# Nanobody mutations against a HIT family protein, design by design

The target is a HIT family protein from a Candidate Phyla bacterium, and the binder is a nanobody.

Target sequence: MDDCIFCKIANGNILAKKIYENEYVYAFLDASPKGKGHTLVIPKAHFENIYDVNEKVLCDIYTVVKKLSIHLKKKLNCGGITIVQNNEEIGGQSVFHLHVHILPKYEVEENDYDMDELWKLLSIEEL

Starting nanobody: QVQLQESGGGTVQPGGSLKLSCSAAPEISDSLGVIGWFRQAPGQEREFVAGIYIAYNAPYYADSVKGRFTISRDNAMNAVYLQMNSVKAEDTAVYYCAARTGGFLSFRERYLAYWGQGTQVTVSS

This is the structural model for those sequences.
């Protein structure tokens, strides 16, 4: 909690480009995206990674991941979506708060986009 | 090669102010994930003071300095500043700038890849 940036984002202490939230899950655009529409989905409660999350919360996260993937594919007209969840530093985990990456993929690299316009396009209150 | 360079250390009276600077070399400045300050007093372990999550332009402070110290960044100068106000004898330490590149966002000491040489701050009693 004290040094967890994603906890601070989920509780509103740090401003992020929120795409969607519900009672248990928060989703937002990655501030250093690997590509257009790179979205993060996190539990609001703090779990470090897949090892300490309970199954109920894990299901809540992936229900949102599923619905957001469909939403993003429609809005971005991307060719496909990669979903990644990394555990521990060697496994590629970069923030020690469980997060799932949704990575839209395009046949041609999409490098020229505005993050504020993208945020407005992708934000949604209900899935 | 020097990747982080501190400056601005010195002697200051209790209750006074001092501003520290940290310059990041161009090789790392465009890829910073976190950058901040640690300090080590004689006979003590090195401790976190303040830092910035770069992509979120979001400061984070240790409880011992909240309300007294302010961290800020100047992108044009590739510099990070620690404004130390209302200093106390307990703030006497060597202050180190430290950073990690990429998307790895933690101020736990073992994850910071770049460290400066340190600058001494002495609060005269």
């Amino acid at each position: 909690m004290d040094d967890c940036i994603f906890c601070k984002i989920a509780n509103g202490n740090i401003l992020a480009k929120k795409i969607y939230e519900n009672e248990y899950v928060y989703a937002f655009l990655d501030a250093s995206p690997k590509g257009k529409g790179h979205t993060l989905v996190i539990p609001k409660a703090h779990f470090e990674n897949i090892y300490d999350v309970n199954e109920k919360v894990l299901c809540d996260i992936y229900t949102v991941v599923k619905k957001l993937s469909i939403h993003l594919k429609k809005k971005l007209n991307c060719g496909g979506i990669t979903i990644v969840q990394n555990n521990e530093e060697i496994g590629g985990q970069s923030v020690f708060h469980l997060h799932v990456h949704i990575l839209p993929k395009y046949e041609v690299e999409e490098n020229d986009y505005d993050m504020d316009e993208l945020w407005k396009l992708l934000s949604i209150e209900e899935l | 090669q020097v990747q982080l360079q501190e400056s601005g250390g010195g002697t200051v009276q209790p209750g006074g102010s001092l501003k520290l600077s940290c310059s990041a070399a161009p090789e790392i400045s465009d890829s910073l994930g976190v950058i901040g300050w640690f300090r080590q007093a004689p006979g003590q372990e090195r401790e976190f003071v303040a830092g910035i999550y770069i992509a979120y332009n979001a400061p984070y402070y240790a409880d011992s300095v909240k309300g007294r110290f302010t961290i800020s960044r100047d992108n044009a100068m590739n510099a990070v500043y620690l404004q130390m106000n209302s200093v106390k004898a307990e703030d006497t330490a060597v202050y180190y700038c430290a950073a990690r590149t990429g998307g790895f966002l933690s101020f736990r000491e073992r994850y910071l890849a770049y460290w400066g040489q340190g600058t001494q701050v002495t609060v005269s009693s």

All structures here are computed models, and each gain, loss or neutral result below is likewise a computational estimate, not a measurement.

## 1. Y56→S

Counting straight along the chain, Y56 sits in the nanobody's CDR2. In the starting design, which is the first baseline, its ring packs against the target's I5 and I9 on a helix and I14 and A31 in loops. The mutation swaps that ring for a small polar side chain.

This is predicted to be strongly deleterious, so the baseline keeps Y56. The model can't place S56 reliably, so there are no new contacts to read. The likely reason is size: serine is too small to fill the greasy patch that tyrosine covers.

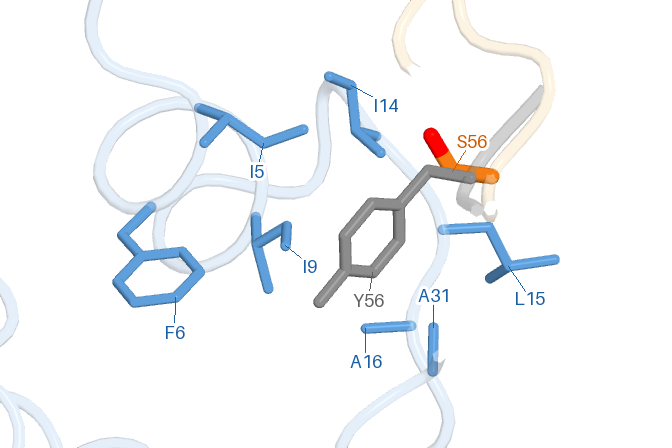
Close-up of Y56→S, with the old side chain in gray, the new one in orange and target residues including I5, I9, I14 and A31 in blue. Only one of the repeated predictions is pictured each time, with dashes for its possible hydrogen bonds; the discussion ignores those that don't recur across predictions.

## 2. S106→Y

S106 is in CDR3 and has no steady contact with the target. The mutation puts a large aromatic side chain with a hydroxyl group there.

Predicted affinity rises, and Y106 is carried into the new baseline. Y106 packs on the target's D3, V95 and F96, and its side chain hydrogen-bonds to the backbone of F96. There are costs in CDR2. Y53 gains packing on I14 but loses its hydrogen bond to D3's backbone, while Y60 loses its packing on D2 and its own bond to D3's backbone. The new tyrosine contacts probably outweigh those losses.

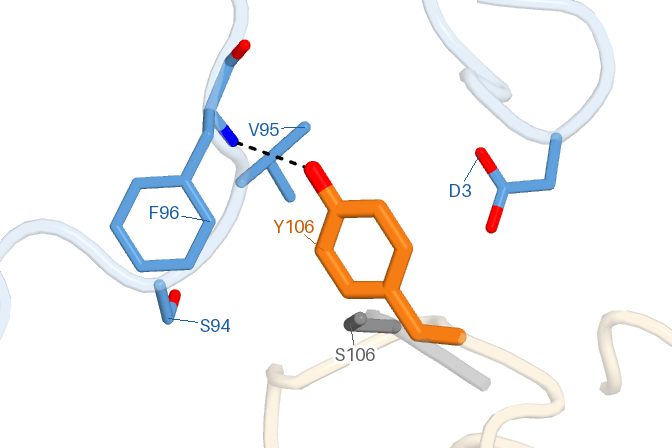
Close-up of S106→Y beside the target's D3, S94, V95 and F96.

## 3. L105→F + R108→K

Both residues are in CDR3. L105 packs on the target's I5 and V95, and R108 forms a salt bridge with D3. The first mutation trades one greasy side chain for a bulkier one, and the second keeps the positive charge on a different side chain.

By the model, this pair is much less likely to bind, and neither mutation is kept. Neither new residue gets a dependable position. Phenylalanine may be too bulky for leucine's place, but the two changes came together, so the loss can't be pinned on either.

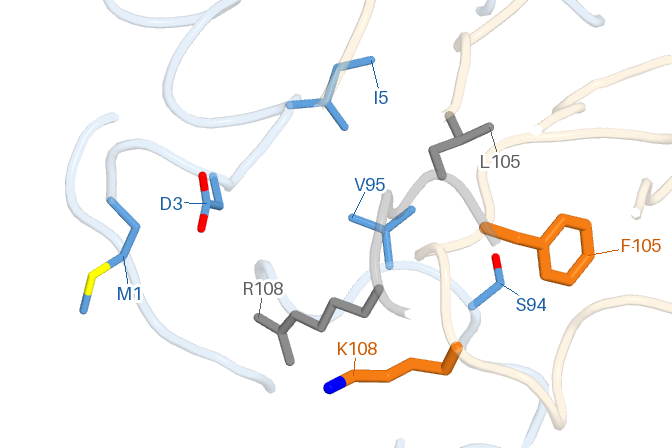
Close-up of L105→F and R108→K, with target residues including D3, I5, S94 and V95.

## 4. F104→I

F104, also in CDR3, packs on the target's E89, S94 and F96. Isoleucine is still greasy, but smaller and not aromatic.

Predicted affinity falls sharply, and F104 stays in the baseline. The model offers no reliable placement for I104, so the contacts can't explain the drop. Losing the aromatic ring is a possible cause, though only a tentative one.

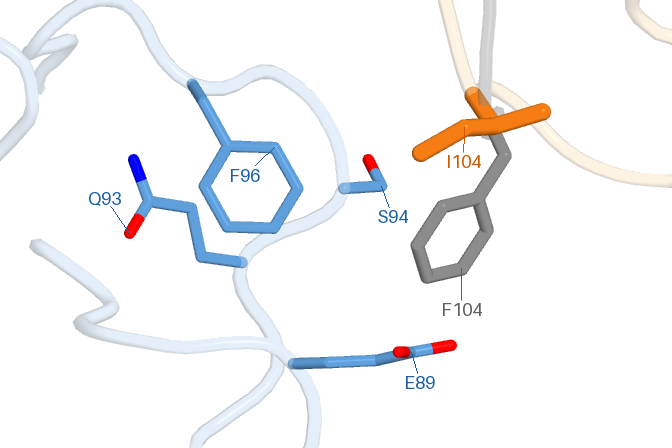
Close-up of F104→I near the target's E89, Q93, S94 and F96.

## 5. G103→L

G103 is the CDR3 residue whose backbone hydrogen-bonds to the target's S94. Glycine has no side chain, and leucine adds a sizeable greasy one.

The mutation is predicted to be deleterious, though less severely than the other losses so far, and G103 stays. L103 only grazes S94 and V95, and the backbone hydrogen bond is gone. The added bulk probably keeps the loop from sitting as close to S94.

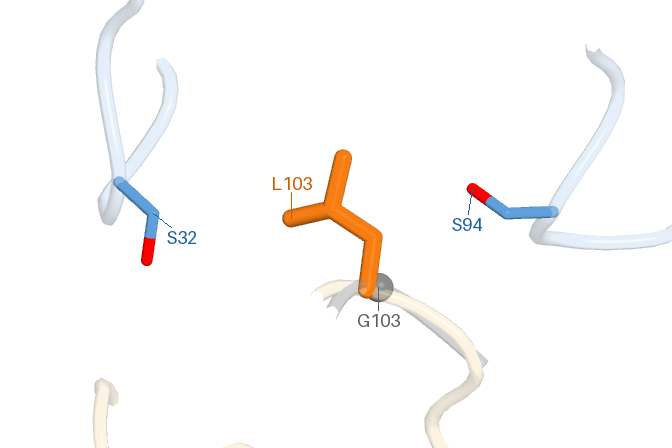
Close-up of G103→L with the target's S32 and S94.

## 6. Y53→W + A55→H

Both positions are in CDR2. In the current baseline, Y53 packs on the target's I5 and I14, and A55 packs on A31. The pair brings in a larger aromatic side chain and, two residues along, a bigger, more polar one.

This design is predicted to bind better than the baseline, so W53 and H55 both carry forward. W53 keeps I5 and I14 and adds K8, while H55 packs on S32 instead of A31. Tryptophan's larger surface plausibly helps, but the pair doesn't show how much each mutation contributes.

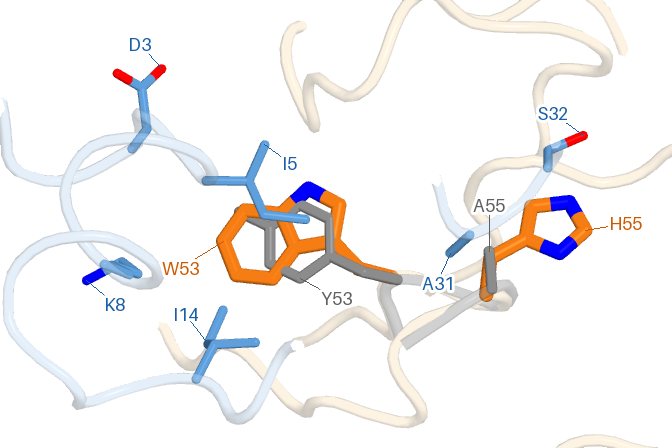
Close-up of Y53→W and A55→H among the target's D3, I5, K8, I14, A31 and S32.

## 7. Y56→E

Position 56 comes up again, this time with a negatively charged replacement. In the baseline, Y56 still packs on the target's I5, I9, I14 and A31.

The model expects a large reduction in affinity, and Y56 stays. E56 has no settled position in the prediction. A charged side chain is a poor match for a mostly greasy patch, and like serine in design 1, glutamate lacks the aromatic ring.

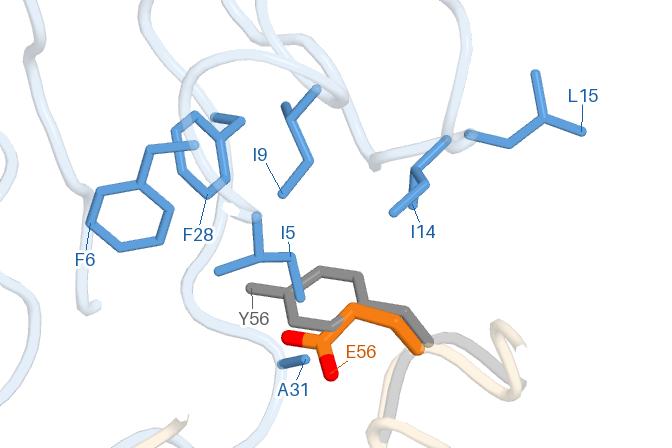
Close-up of Y56→E, with target residues including I5, I9, I14, F28 and A31.

## 8. F104→I

This is the same mutation as in design 4, now made in a baseline that also has W53 and H55. F104 again starts out packed on the target's E89, S94 and F96.

This time the mutation is predicted to be beneficial, and I104 joins the baseline. I104 packs on E89 and S94 but gives up F96, so the contacts alone don't explain the gain. Because the same swap looked bad earlier, its effect seems to depend on the CDR2 changes around it, though the model doesn't show how.

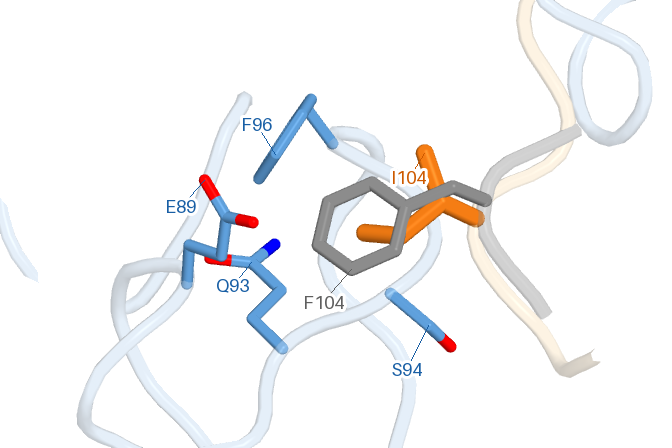
Close-up of F104→I in the later baseline, with the target's E89, Q93, S94 and F96.

## 9. G33→S

G33 is in CDR1 and makes no steady contact with the target. Serine adds a small polar side chain.

The mutation is predicted to be neutral, so the baseline stays as it was. S33 doesn't make a steady contact either, which fits with a small change away from the interface having little effect.

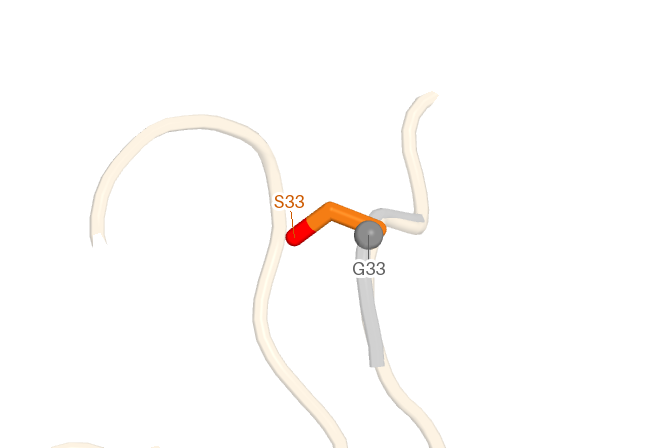
Close-up of G33→S, where no target residue is close enough to be drawn.

## 10. W53→Y + R108→Y

The first mutation returns position 53 to its original tyrosine. The second replaces the CDR3 arginine. In the baseline, W53 packs on the target's I5, K8 and I14, and R108 forms a salt bridge with D3.

Affinity is predicted to be much lower, and W53 and R108 both stay. Neither tyrosine is placed with confidence. Tyrosine is uncharged and can't replace the salt bridge to D3, which may be part of the problem, but the pair leaves each mutation's share unknown.

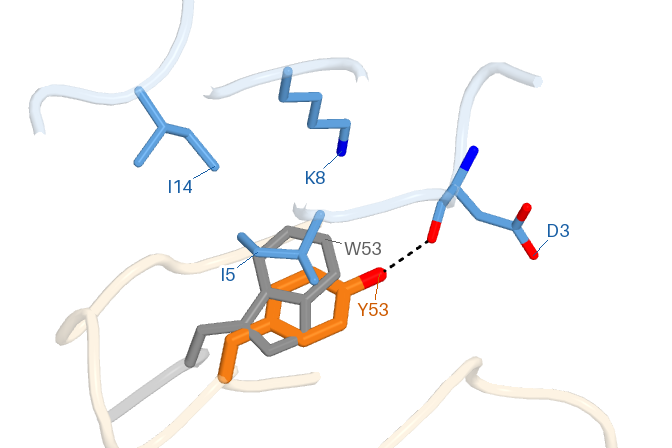
Close-up of W53→Y near the target's D3, I5, K8 and I14.

## 11. Y106→Q

Y106 packs on the target's D3, V95 and F96, and its side chain hydrogen-bonds to F96's backbone. Glutamine is polar but has no ring.

This mutation is expected to reduce affinity substantially, and Y106 remains. Q106 packs only on F96, without the hydrogen bond. Nearby, G103 loses its backbone bond to S94 while L105 gains one there. The likely cause is that glutamine replaces neither tyrosine's broad packing nor its hydrogen bond.

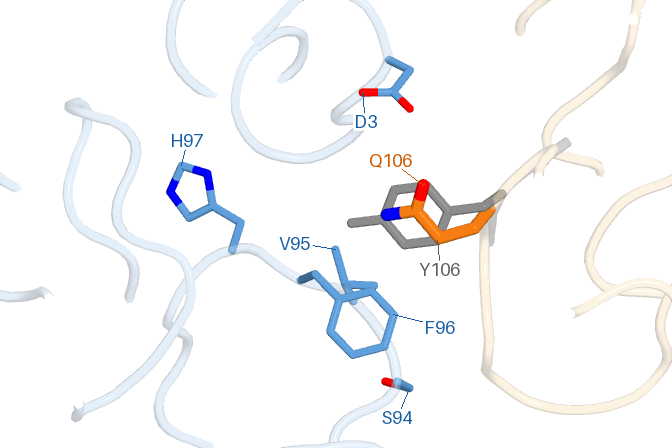
Close-up of Y106→Q with the target's D3, S94, V95, F96 and H97.

## 12. Y106→F + Y111→Q

Phenylalanine at 106 keeps the ring but drops the hydroxyl. Y111, also in CDR3, packs on the target's F96, and glutamine removes its ring. Y106 has the same contacts as in design 11.

By the model, this design is far less likely to bind, and both tyrosines stay. Neither replacement has a reliable position. F106 can't make a side-chain hydrogen bond to F96's backbone, which could contribute, but Y111→Q may matter just as much.

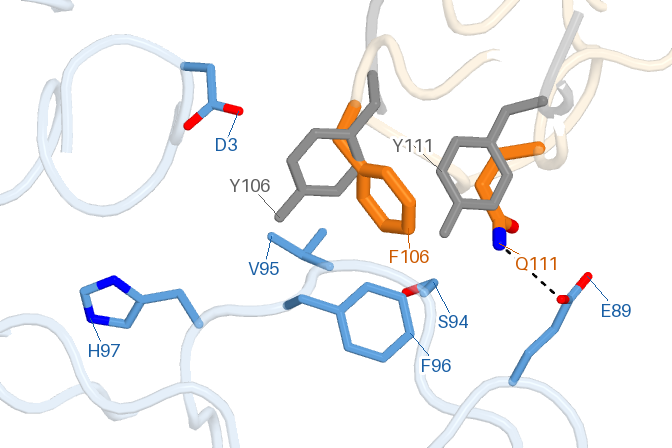
Close-up of Y106→F and Y111→Q around the target's D3, E89, S94, V95, F96 and H97.

## 13. R110→K

R110 is in CDR3 but has no steady contact with the target. Lysine keeps the positive charge.

Predicted affinity is essentially unchanged, and the baseline keeps R110. K110 has no steady contact either. A swap that preserves charge at a position off the interface would be expected to matter little.

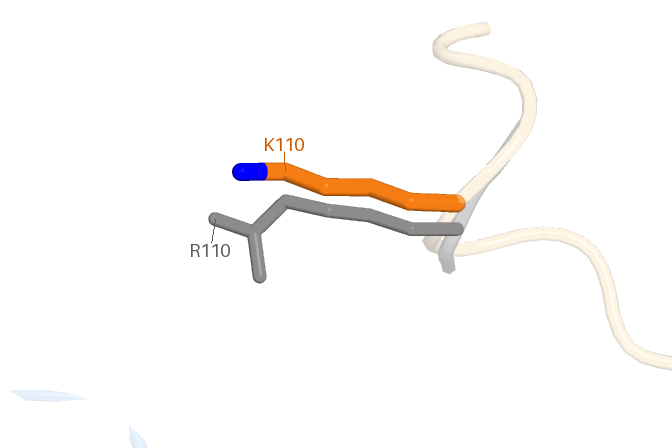
Close-up of R110→K, with no target residue near enough to be drawn.

## 14. Y60→F + I104→L

Y60, in CDR2, hydrogen-bonds to the target's D2 and packs on D2, D3 and K8. I104 packs on E89 and S94. The first mutation removes only a hydroxyl, and the second trades one greasy side chain for another of the same size.

The pair is predicted to be strongly deleterious, so Y60 and I104 stay. The model is unsure where either new side chain goes. Phenylalanine can't make tyrosine's side-chain hydrogen bond, which is one plausible cause, but the effect of leucine can't be separated out.

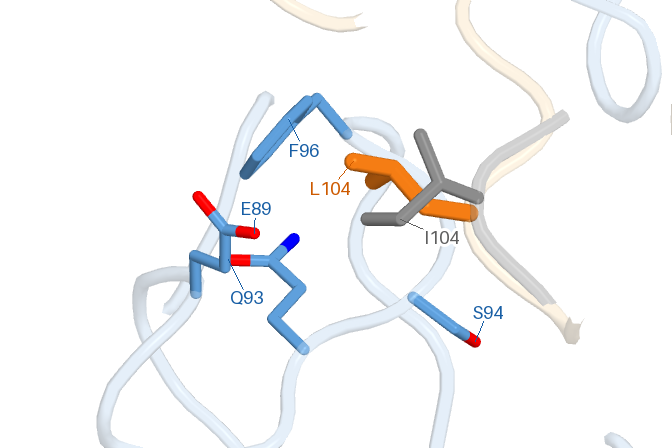
Close-up of I104→L with the target's E89, Q93, S94 and F96.

## 15. Y60→W

Here position 60 changes alone, to a larger aromatic residue. Y60's contacts are the same as in design 14: a hydrogen bond to the target's D2 and packing on D2, D3 and K8.

Predicted affinity drops steeply, and Y60 is retained. W60 makes only slight contact with D2 and D3, and Y106 loses its packing on D3. Tryptophan's extra bulk probably doesn't fit here, and the hydrogen bond to D2 is lost.

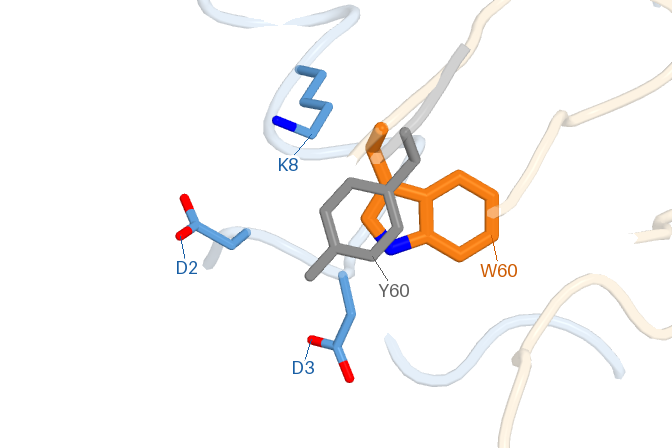
Close-up of Y60→W beside the target's D2, D3 and K8.

## 16. R100→T + Y106→W

In the baseline, CDR3's R100 makes only light contact with the target's E89. Y106 packs on D3, V95 and F96 and bonds to F96's backbone. The mutations remove a positive charge and enlarge an aromatic side chain.

The combination is predicted to bind much more weakly, and neither mutation is adopted. T100 has no steady contact. W106 packs on D3, C4 and F96 but loses V95 and the hydrogen bond. That lost bond is a reasonable suspect, though R100→T could also contribute.

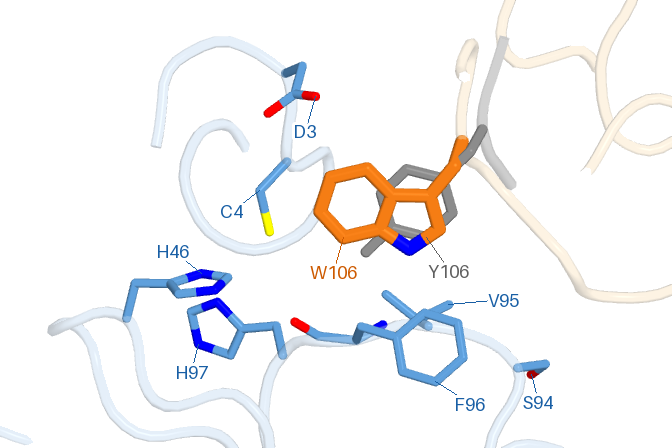
Close-up of Y106→W, with target residues including D3, C4, V95 and F96.

## 17. L105→R

L105 packs on the target's I5 and V95, both greasy. Arginine is longer and positively charged.

The model predicts a large loss of affinity, and L105 stays. R105 just touches S94, and G103 loses its backbone hydrogen bond to S94. A charged side chain is probably a poor substitute for leucine between two greasy residues.

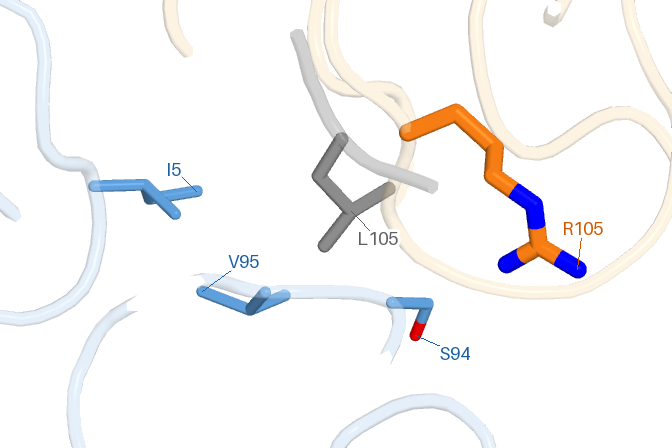
Close-up of L105→R with the target's I5, S94 and V95.

## 18. H55→G + I104→F

H55 packs on the target's S32, and I104 packs on E89 and S94. Glycine removes the side chain at 55, while phenylalanine restores the original residue at 104.

Together they are predicted to be neutral, and the baseline keeps H55 and I104. F104 regains F96 while holding E89 and S94, and Y56 adds packing on A16 and F28. Against that, G55 only skims A31, and Y111 loses F96. These gains and losses may offset each other, but the pair can't show what either mutation does alone.

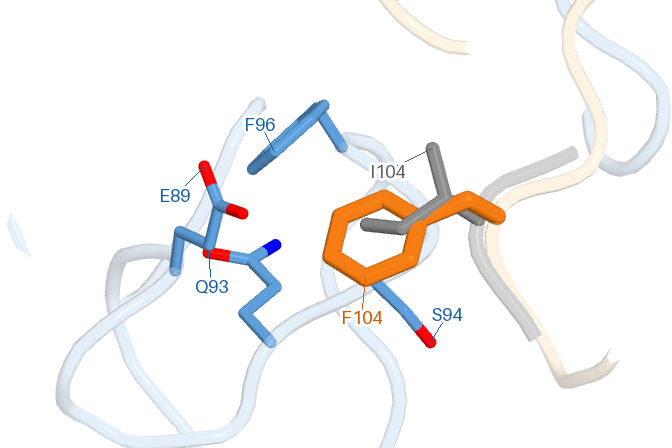
Close-up of I104→F near the target's E89, Q93, S94 and F96.

## The overall best design

The best design is the starting nanobody with Y53→W, A55→H, F104→I and S106→Y. Its predicted affinity is much higher than the starting design's, and its modelled interface is confident.

Final nanobody: QVQLQESGGGTVQPGGSLKLSCSAAPEISDSLGVIGWFRQAPGQEREFVAGIWIHYNAPYYADSVKGRFTISRDNAMNAVYLQMNSVKAEDTAVYYCAARTGGILYFRERYLAYWGQGTQVTVSS

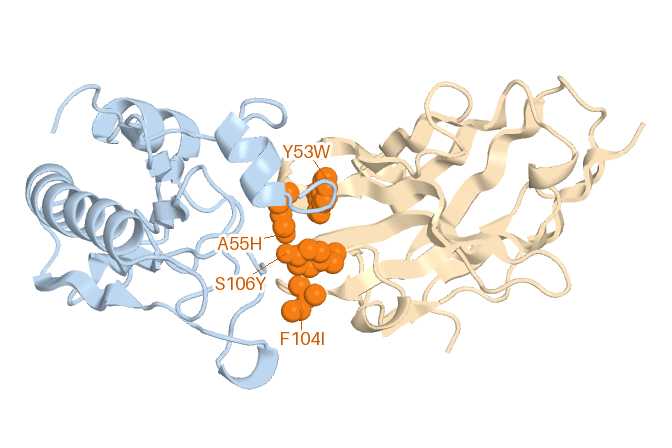
The whole final complex, with the target in pale blue, the nanobody in pale orange and the side chains that differ from the start as orange spheres.

## What this target wants from a binder

The predictions favor a CDR2 that covers the greasy patch around I5, I9, I14 and A31 with aromatic side chains. Y56 is the clearest case, since both a small polar and a charged replacement are predicted to fail. Tryptophan at 53 looks good, but it was only tested alongside other changes. Position 55 seems more tolerant, with the same caveat.

At the D2, D3 and K8 edge, tyrosine is favored at 60. Tryptophan fails there on its own, and phenylalanine fails in a pair. An arginine at 108 suits the negative charge of D3, and both designs that replace it do badly, though each also changes another residue.

Along S94, V95 and F96, the predictions favor glycine at 103, leucine at 105 and tyrosine at 106. Tyrosine at 106 offers both a ring and a hydrogen bond, and no replacement tried there holds up, although only glutamine was tested alone. Y111 also looks worth keeping, on weaker evidence. Position 104 accepts a greasy side chain, but whether isoleucine or phenylalanine is better depends on the rest of the design.

What to avoid is charge in the greasy patches, bulk at 103, and swaps that cost a tyrosine its hydrogen bond. Positions 33 and 110, which don't touch the target, tolerate the mild changes tried and offer little to gain from them.